Interviewer: Which surface of the target does the binder cover?

Designer: A mostly helical face of a phosphopantetheine-binding protein from Rhizobium radiobacter, with exposed hydrophobic side chains among charged ones and loops at its edges. The binder is an antibody Fv. Every structure and effect here is computed, with no binding measurements behind it.

Interviewer: The target sequence is MDFVEPKTATQIKVAKIWSEVLSIGPVGLDDDFFELGGDSFDATRVLTRVKEEFSKPLSFRNLVEAPVLRDFSRLIAV

The starting design is VH: QVQLKESGPDLVQPSQTLSLTCTVSGFSVSGQAFHWVRQPPGKGLEWVGTLRADGNTFYNSALKSRLSISRDTSKNQVFLKLSSLETEDTAMYYCTRVYYDKETASIIGYWGQGTSVTVSS VL: DIQMTQTTSSLSASLGDRVTFSCRASQDILNSLNWYQQKPDGTVKLLIFYADLLASGVPSRFSGSGSGTDYSLTIANLEQEDFATYFCQQIFDKPPTFGSGTKLEIK

A model of the two together, with the target as the first chain:
């Protein structure tokens, strides 16, 4: 798919978290966590990293309901 | 439909290597995570190891030196090998997978029926 | 390793009852907790994912709750097929550990 570069500080940090947790290259704004191969353990690691980086205790439900990087990043910025 | 089915020997001797196969139907094992879980008689469930979507593995530390988990995408199978068997390795062995299905917006968990393994002289 | 404690080894209940199973983690697991049902024949089924998400095909009489270190599974209006053993599992950190299980028996 077409890569859409993360722009905001939050988007850039979340993209980096996903890239590191999933052991993949750069993650774009329109990438879907589960289509990138993310599993339940990966999701848990992302949520832990998000809590550490942003002090935001998001849930697995938040991720499955907003699995695209752009949409998930919005939950953090709120 | 999706099924996971474990197979392998039901009786093995100490010091031998256990080889179990999880045969998967209904979806490809490529790029998917799988777990092996065992249950000794009269005891609870114990995680054995995980094969990640990217091919990396992580193992129960008590078993790590004797354990290998892998897949063969051409046969659509996931494998467990446990060397230097001990009587304490006697258990029901399960392969399992849990994932989010985007089409149905739901969490789906699959467990095989399990295969019983006895390690005895 | 994160220890998962299910203090009660068995519960007795009647058809139609409401029962609650408890599970405690040795540390905060950020709702990274699953519940499983194991029938007497050994078959295992995922019931609850991530503390409170009902898995596909699981009846709505099952529900999960909790946060931090303390989690619960509730079955409302018990049916015959619900008499089984129930295990919790944390998936927060490696290794993903299970509780010892609670057997639900007919009174």
């Amino acid at each position: 798919m077409d890569f859409v570069e993360p722009k905001t500080a939050t988007q850039i940090k979340v993209a980096k978290i996903w890239s590191e947790v999933l052991s993949i290259g750069p993650v774009g704004l329109d990438d879907d966590f589960f289509e990138l191969g993310g599993d339940s353990f990966d999701a848990t690691r992302v949520l832990t990293r998000v809590k550490e980086e942003f002090s935001k205790p998001l849930s697995f439900r938040n991720l499955v309901e907003a699995p695209v990087l752009r949409d998930f990043s919005r939950l953090i910025a709120v | 439909q999706v099924q996971l089915k474990e197979s392998g020997p039901d009786l093995v001797q100490p010091s031998q290597t256990l080889s179990l196969t999880c045969t998967v139907s209904g979806f490809s094992v490529s790029g998917q995570a799988f777990h092996w879980v065992r249950q000794p008689p009269g005891k609870g469930l114990e995680w054995v190891g995980t094969l990640r979507a990217d091919g990396n593995t992580f193992y129960n530390s008590a078993l790590k030196s004797r354990l290998s988990i892998s897949r063969d995408t051409s046969k659509n199978q996931v494998f467990l090998k446990l060397s230097s068997l001990e009587t304490e390795d006697t258990a029901m062995y399960y392969c399992t997978r849990v994932y989010y299905d985007k089409e149905t917006a739901s969490i789906i968990g699959y467990w095989g029926q399990g295969t019983s393994v006895t390690v005895s002289s | 390793d994160i220890q998962m404690t299910q203090t009660t080894s068995s519960l007795s209940a009647s058809l139609g009852d409401r029962v609650t199973f408890s599970c405690r983690a040795s540390q905060d697991i950020l709702n990274s907790l699953n519940w499983y049902q194991q029938k007497p024949d050994g078959t295992v089924k995922l019931l609850i994912f991530y503390a409170d998400l009902l898995a596909s095909g699981v009846p709505s009489r099952f529900s999960g709750s909790g946060s931090g270190t303390d989690y619960s599974l509730t079955i409302a209006n018990l049916e015959q097929e619900d008499f089984a053993t129930y295990f919790c599992q944390q998936i927060f950190d490696k290794p993903p550990t299970f509780g010892s299980g609670t057997k639900l028996e007919i009174k």

Numbering is sequential along each chain, and residues without a heavy-chain or light-chain label are the target's. What does light-chain F49->I do?

Designer: It is predicted to improve binding and gives the new working design. The framework phenylalanine touches S40 and F60. Isoleucine keeps F60, while light-chain I91 takes up S40, suggesting that a smaller side chain lets its neighbours settle closer.

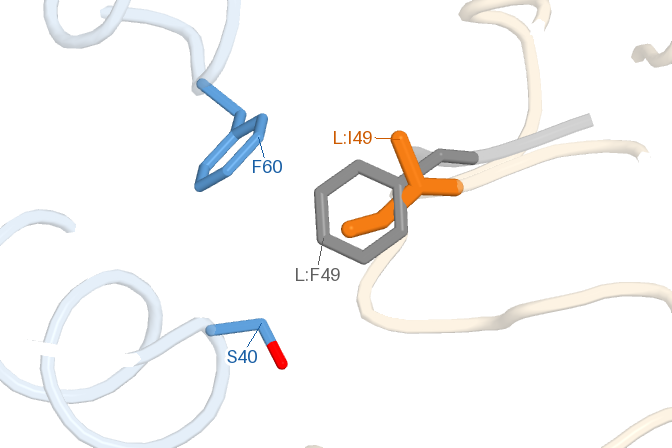
Light-chain F49->I near S40 and F60, with old side chains gray, new ones orange and target residues blue. The close-ups each come from a single predicted structure, whose polar contacts are dashed; the text follows the consensus of the predictions, so the two can differ.

Interviewer: And heavy-chain A33->S with light-chain S32->A/Y50->F?

Designer: Predicted binding improves, and all three stay. In CDR-H1, serine adds a hydroxyl that hydrogen-bonds to D39. The CDR-L2 ring leaves L47 for S40 and T44, keeping F60. The CDR-L1 alanine gives up a hydrogen bond to T44, and heavy-chain K102 loses its salt bridge to D32. No single change can be credited.

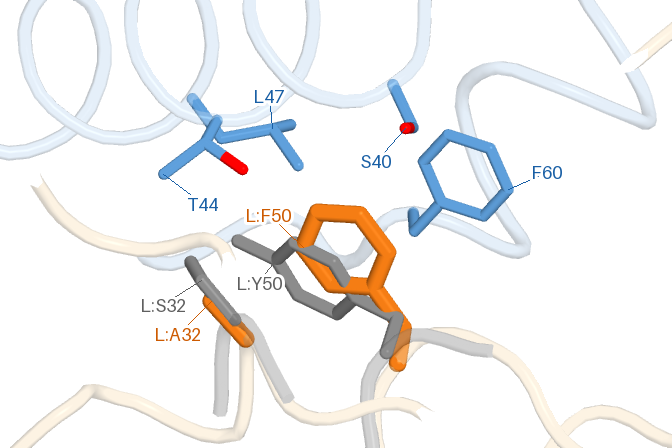
Light-chain Y50->F/S32->A with S40, T44, L47 and F60.

Interviewer: What about heavy-chain F58->R with light-chain F92->W?

Designer: That pair is predicted to impair binding severely and is dropped. The CDR-H2 phenylalanine has no lasting contact, and the CDR-L3 one grazes F41, T44 and T48. The variant has no reliable placement, so contacts cannot explain the loss.

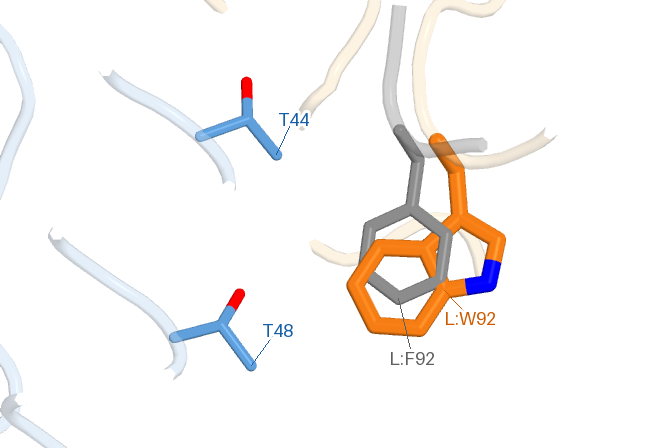
Light-chain F92->W, overlaid on the earlier pose, near T44 and T48.

Interviewer: Heavy-chain R52->Y/D54->E, in CDR-H2?

Designer: These are predicted to impair binding, so neither stays. Arginine pairs with D42 and hydrogen-bonds to the V21 backbone, whereas tyrosine just rests against S23. Glutamate reaches I24, and the binder shifts. Losing the charged anchor is a plausible cause.

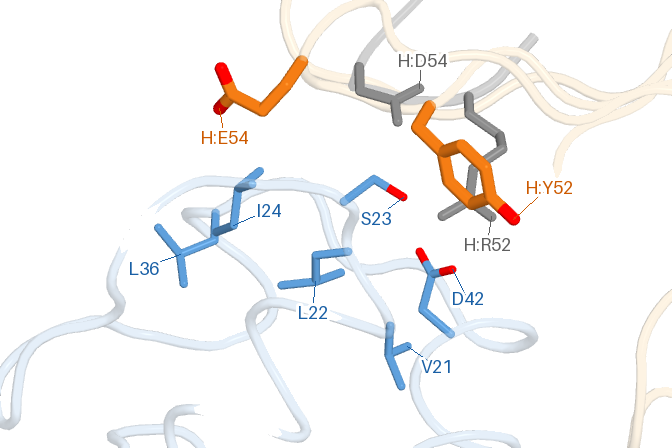
Heavy-chain R52->Y/D54->E among V21, L22, S23, I24 and D42.

Interviewer: How does light-chain L53->I fare?

Designer: Predicted binding is essentially unchanged, and leucine stays. Both side chains give CDR-L2 a hydrophobic contact with F60. Isoleucine also reaches R61, without evident benefit.

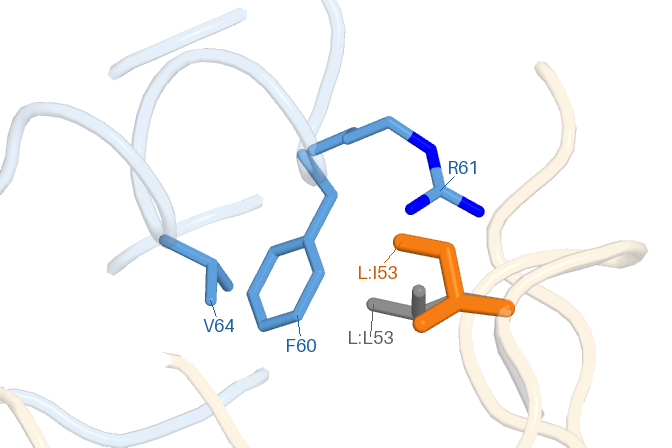
Light-chain L53->I beside F60, R61 and V64.

Interviewer: And light-chain L30->P/F92->L?

Designer: The pair is predicted to impair binding and is set aside. Proline loses CDR-L1's faint contact with K51, while the new leucine sits against T44 instead of brushing F41, T44 and T48. The heavy chain even gains backbone hydrogen bonds, so contacts explain little.

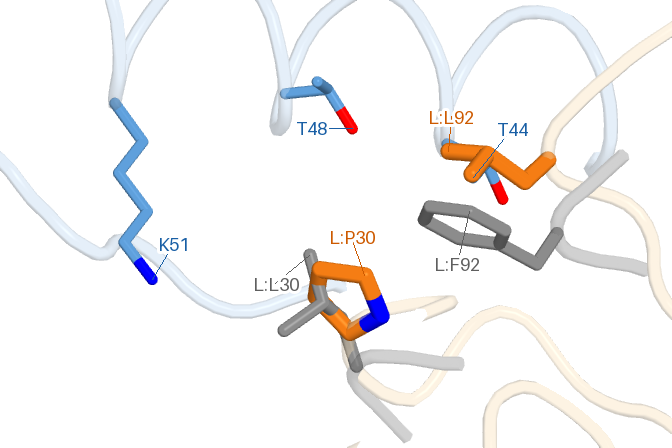
Light-chain F92->L/L30->P with T44, T48 and K51.

Interviewer: What comes of heavy-chain Y100->F with light-chain I49->L?

Designer: Predicted binding holds level, and the working design stands. The CDR-H3 ring keeps F34 and V64 and trades P67 for F60, but without a hydroxyl it loses its hydrogen bond to the V64 backbone. Leucine covers F60 as isoleucine does. Heavy-chain K102 regains D32, perhaps offsetting the losses.

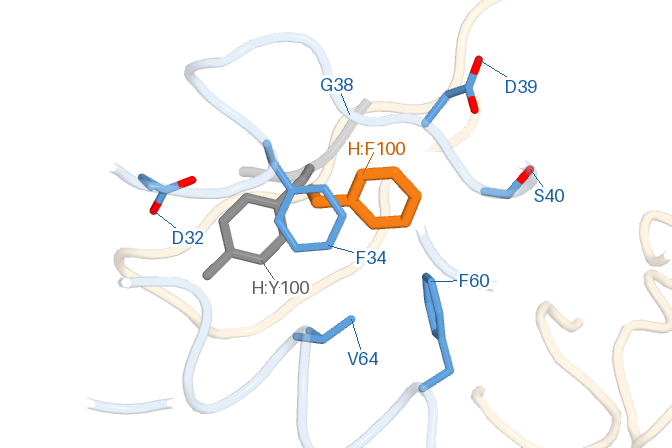
Heavy-chain Y100->F near F34, F60 and V64.

Interviewer: Heavy-chain D54->N with light-chain K94->L?

Designer: Together they are predicted to improve binding, and both are adopted. Aspartate only skims L22 and S23, while asparagine, whose amide can donate hydrogen bonds, engages the backbone of both. In CDR-L3, leucine keeps the lysine's contact with F41 but removes a positive charge near R45. Either could be responsible.

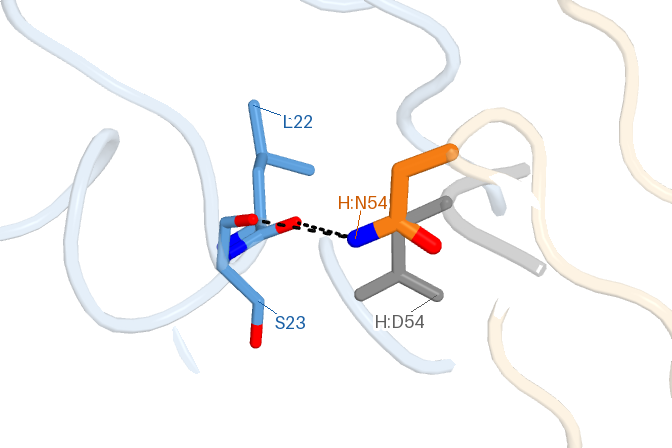
Heavy-chain D54->N beside L22 and S23.

Interviewer: What about light-chain I49->Y/F50->Y?

Designer: They are predicted to impair binding sharply and are discarded. Both positions still touch F60, and light-chain Y49 hydrogen-bonds to S40, but light-chain Y50 leaves S40 and T44 for L47. Light-chain I91 and F92 lose S40 and T44 respectively, as though the tyrosines crowd CDR-L3 away.

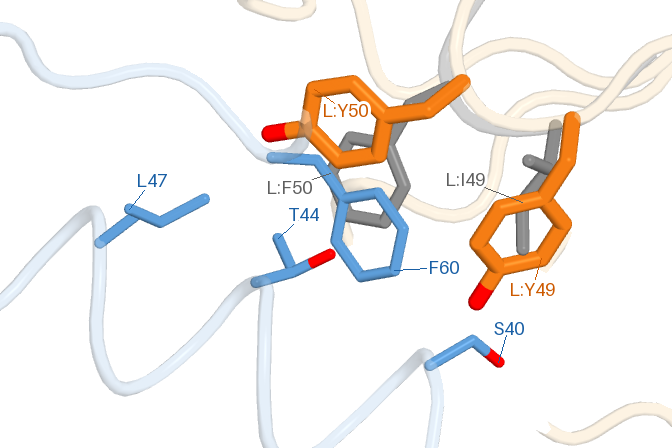
Light-chain F50->Y/I49->Y with S40, T44, L47 and F60.

Interviewer: And light-chain L53->G/L94->V?

Designer: Shortening both is predicted to impair binding, so the leucines remain. Glycine abandons F60 and merely brushes R61, and valine no longer holds F41. Each probably leaves an aromatic ring less well covered.

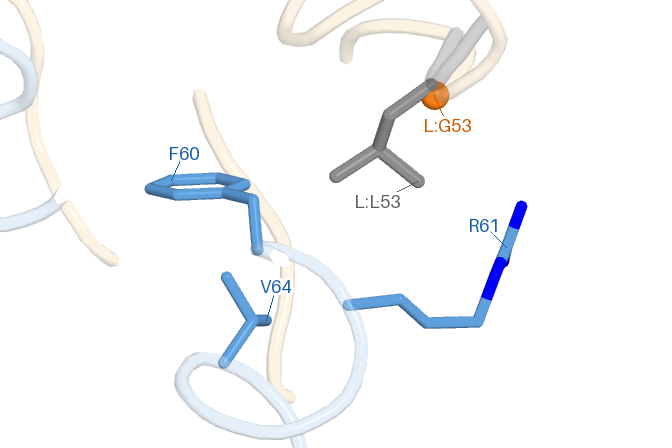
Light-chain L53->G near F60, R61 and V64.

Interviewer: What does light-chain I49->F do in this setting?

Designer: The reversal is predicted to impair binding, and isoleucine stays. The ring adds S40 to the F60 contact, but across the interface heavy-chain R52 and N54 lose their hydrogen bonds to S23. Bulk here seems to disturb the fit elsewhere.

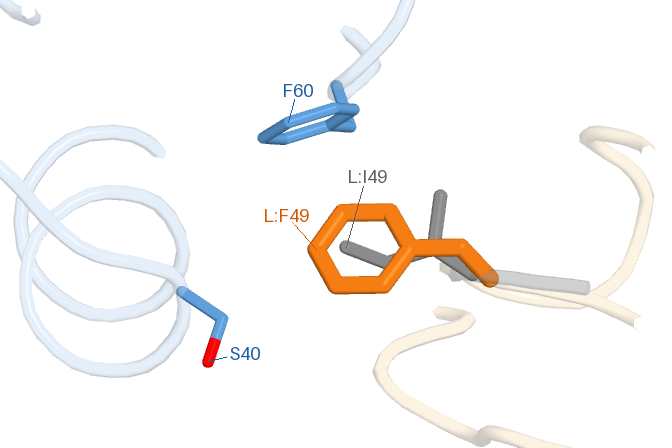
Light-chain I49->F with S40 and F60.

Interviewer: And light-chain L53->I on the current working design?

Designer: Again there is no real change in predicted binding, and it is not adopted. It keeps F60 and adds R61, as before.

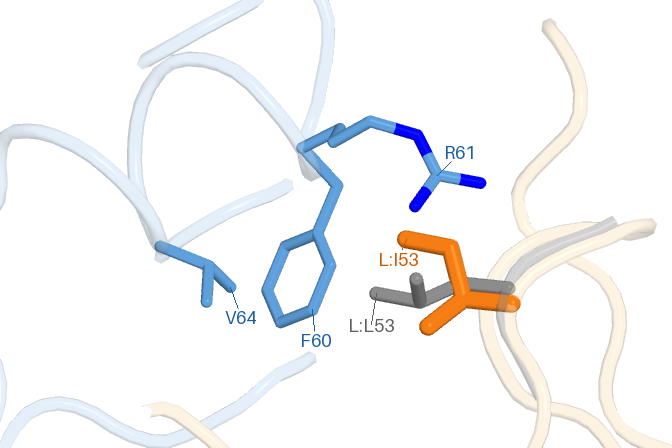
Light-chain L53->I next to F60, R61 and V64.

Interviewer: What about light-chain L53->I/P96->A?

Designer: This variant is predicted to improve binding and becomes the working design. Isoleucine again touches F60 and R61, but since it is neutral alone, the CDR-L3 alanine is the likely source. Proline makes no steady contact, whereas alanine meets F41, as now do heavy-chain H35 and W47 and light-chain I91. Removing proline may let F41 nestle between the chains.

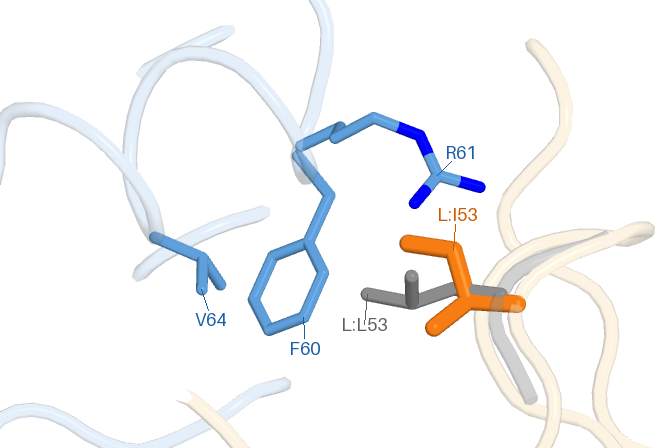
Light-chain L53->I alongside F60, R61 and V64.

Interviewer: Heavy-chain Y100->F/I108->V, both in CDR-H3?

Designer: Predicted binding stays about the same, and neither is kept. The ring holds F34 and V64 without its backbone hydrogen bond, suggesting that bond adds little. Heavy-chain position 108 has no steady contact either way.

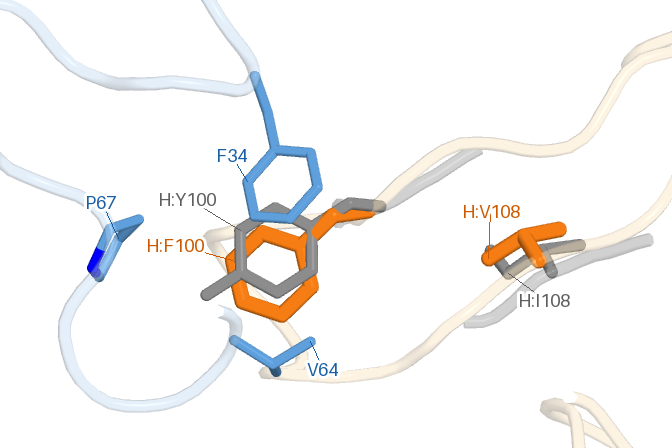
Heavy-chain Y100->F/I108->V with F34, V64 and P67.

Interviewer: And heavy-chain F58->E/Y100->H?

Designer: These are predicted to improve binding, and both carry forward. Glutamate replaces glancing contacts with F41 and R45 by a salt bridge to R45. The smaller histidine keeps F34, V64 and the backbone hydrogen bond and adds P67, while heavy-chain A105 and I107 reach E65 and V64. The hydrogen bond to D39 passes from heavy-chain S33 to H35. The two changes' shares cannot be separated.

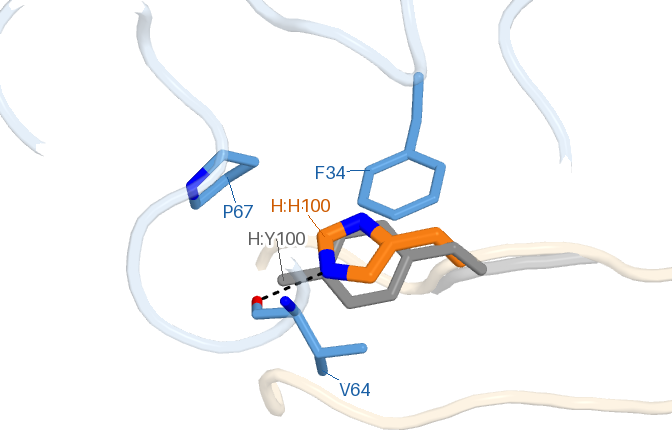
Heavy-chain Y100->H against F34, V64 and P67.

Interviewer: How about heavy-chain N54->S/H100->Y?

Designer: That combination is predicted to impair binding and is not kept. The shorter serine loses the hydrogen bond to the L22 backbone. Tyrosine retains F34 and V64 but drops P67, and the neighbouring CDR-H3 contacts with E65 and V64 vanish, perhaps because the larger ring holds the loop off.

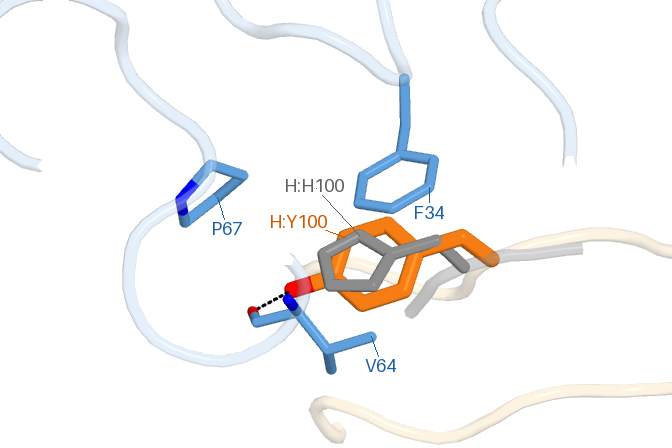
Heavy-chain H100->Y near F34, V64 and P67.

Interviewer: And heavy-chain S33->F/T50->D/E58->L?

Designer: The trio is predicted to impair binding, leaving the working design as it is. Phenylalanine keeps D39 and adds D42, placing a nonpolar ring against acids. Aspartate grazes F41 as threonine does, and leucine forfeits the R45 salt bridge. Any of these could contribute.

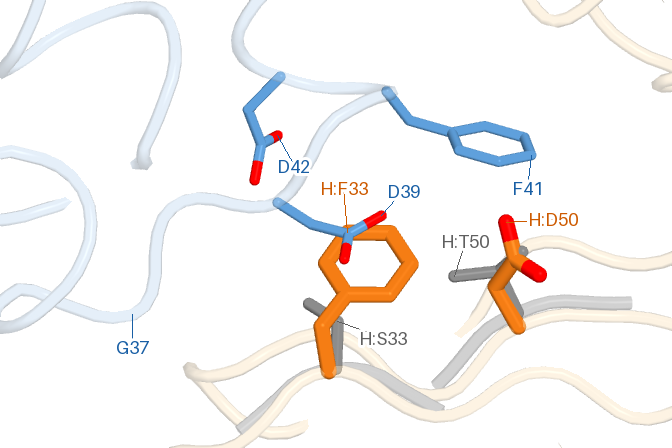
Heavy-chain S33->F/T50->D with G37, D39, F41 and D42.

Interviewer: Which design is best overall?

Designer: The one carrying heavy-chain A33->S/D54->N/F58->E/Y100->H and light-chain S32->A/F49->I/Y50->F/L53->I/K94->L/P96->A. Its interface is confidently modelled, and it is predicted to bind far better than the start.

Its sequence is VH: QVQLKESGPDLVQPSQTLSLTCTVSGFSVSGQSFHWVRQPPGKGLEWVGTLRANGNTEYNSALKSRLSISRDTSKNQVFLKLSSLETEDTAMYYCTRVYHDKETASIIGYWGQGTSVTVSS VL: DIQMTQTTSSLSASLGDRVTFSCRASQDILNALNWYQQKPDGTVKLLIIFADILASGVPSRFSGSGSGTDYSLTIANLEQEDFATYFCQQIFDLPATFGSGTKLEIK

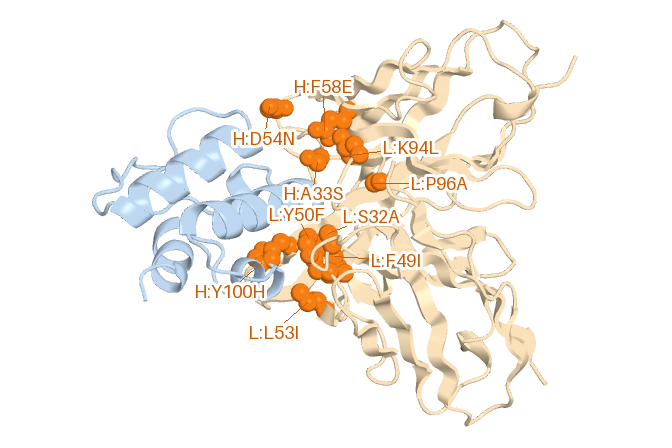
The final complex, with the target pale blue, the binder pale orange and changed side chains as orange spheres.

Interviewer: What does this target want from a binder?

Designer: The predictions favor hydrophobic cover for its exposed rings. F41 sits among light-chain I91, L94 and A96 and heavy-chain H35 and W47. F60 suits aliphatic side chains at light-chain 49 and 53, with phenylalanine at 50. The F34, V64 and P67 patch takes a ring at heavy-chain 100, histidine in the best design.

Around these, they favor matched polar partners: heavy-chain R52 for D42, E58 for R45, K102 for D32 and E35, and N54 for the L22 backbone, plus light-chain D52 for R61.

They disfavor an aromatic ring at light-chain 49 and proline at light-chain 96. With less certainty, since those changes come in groups, they also disfavor trimming the side chains covering F41 and F60, placing positive charge near R45, or giving up the salt bridges to D42 and R45.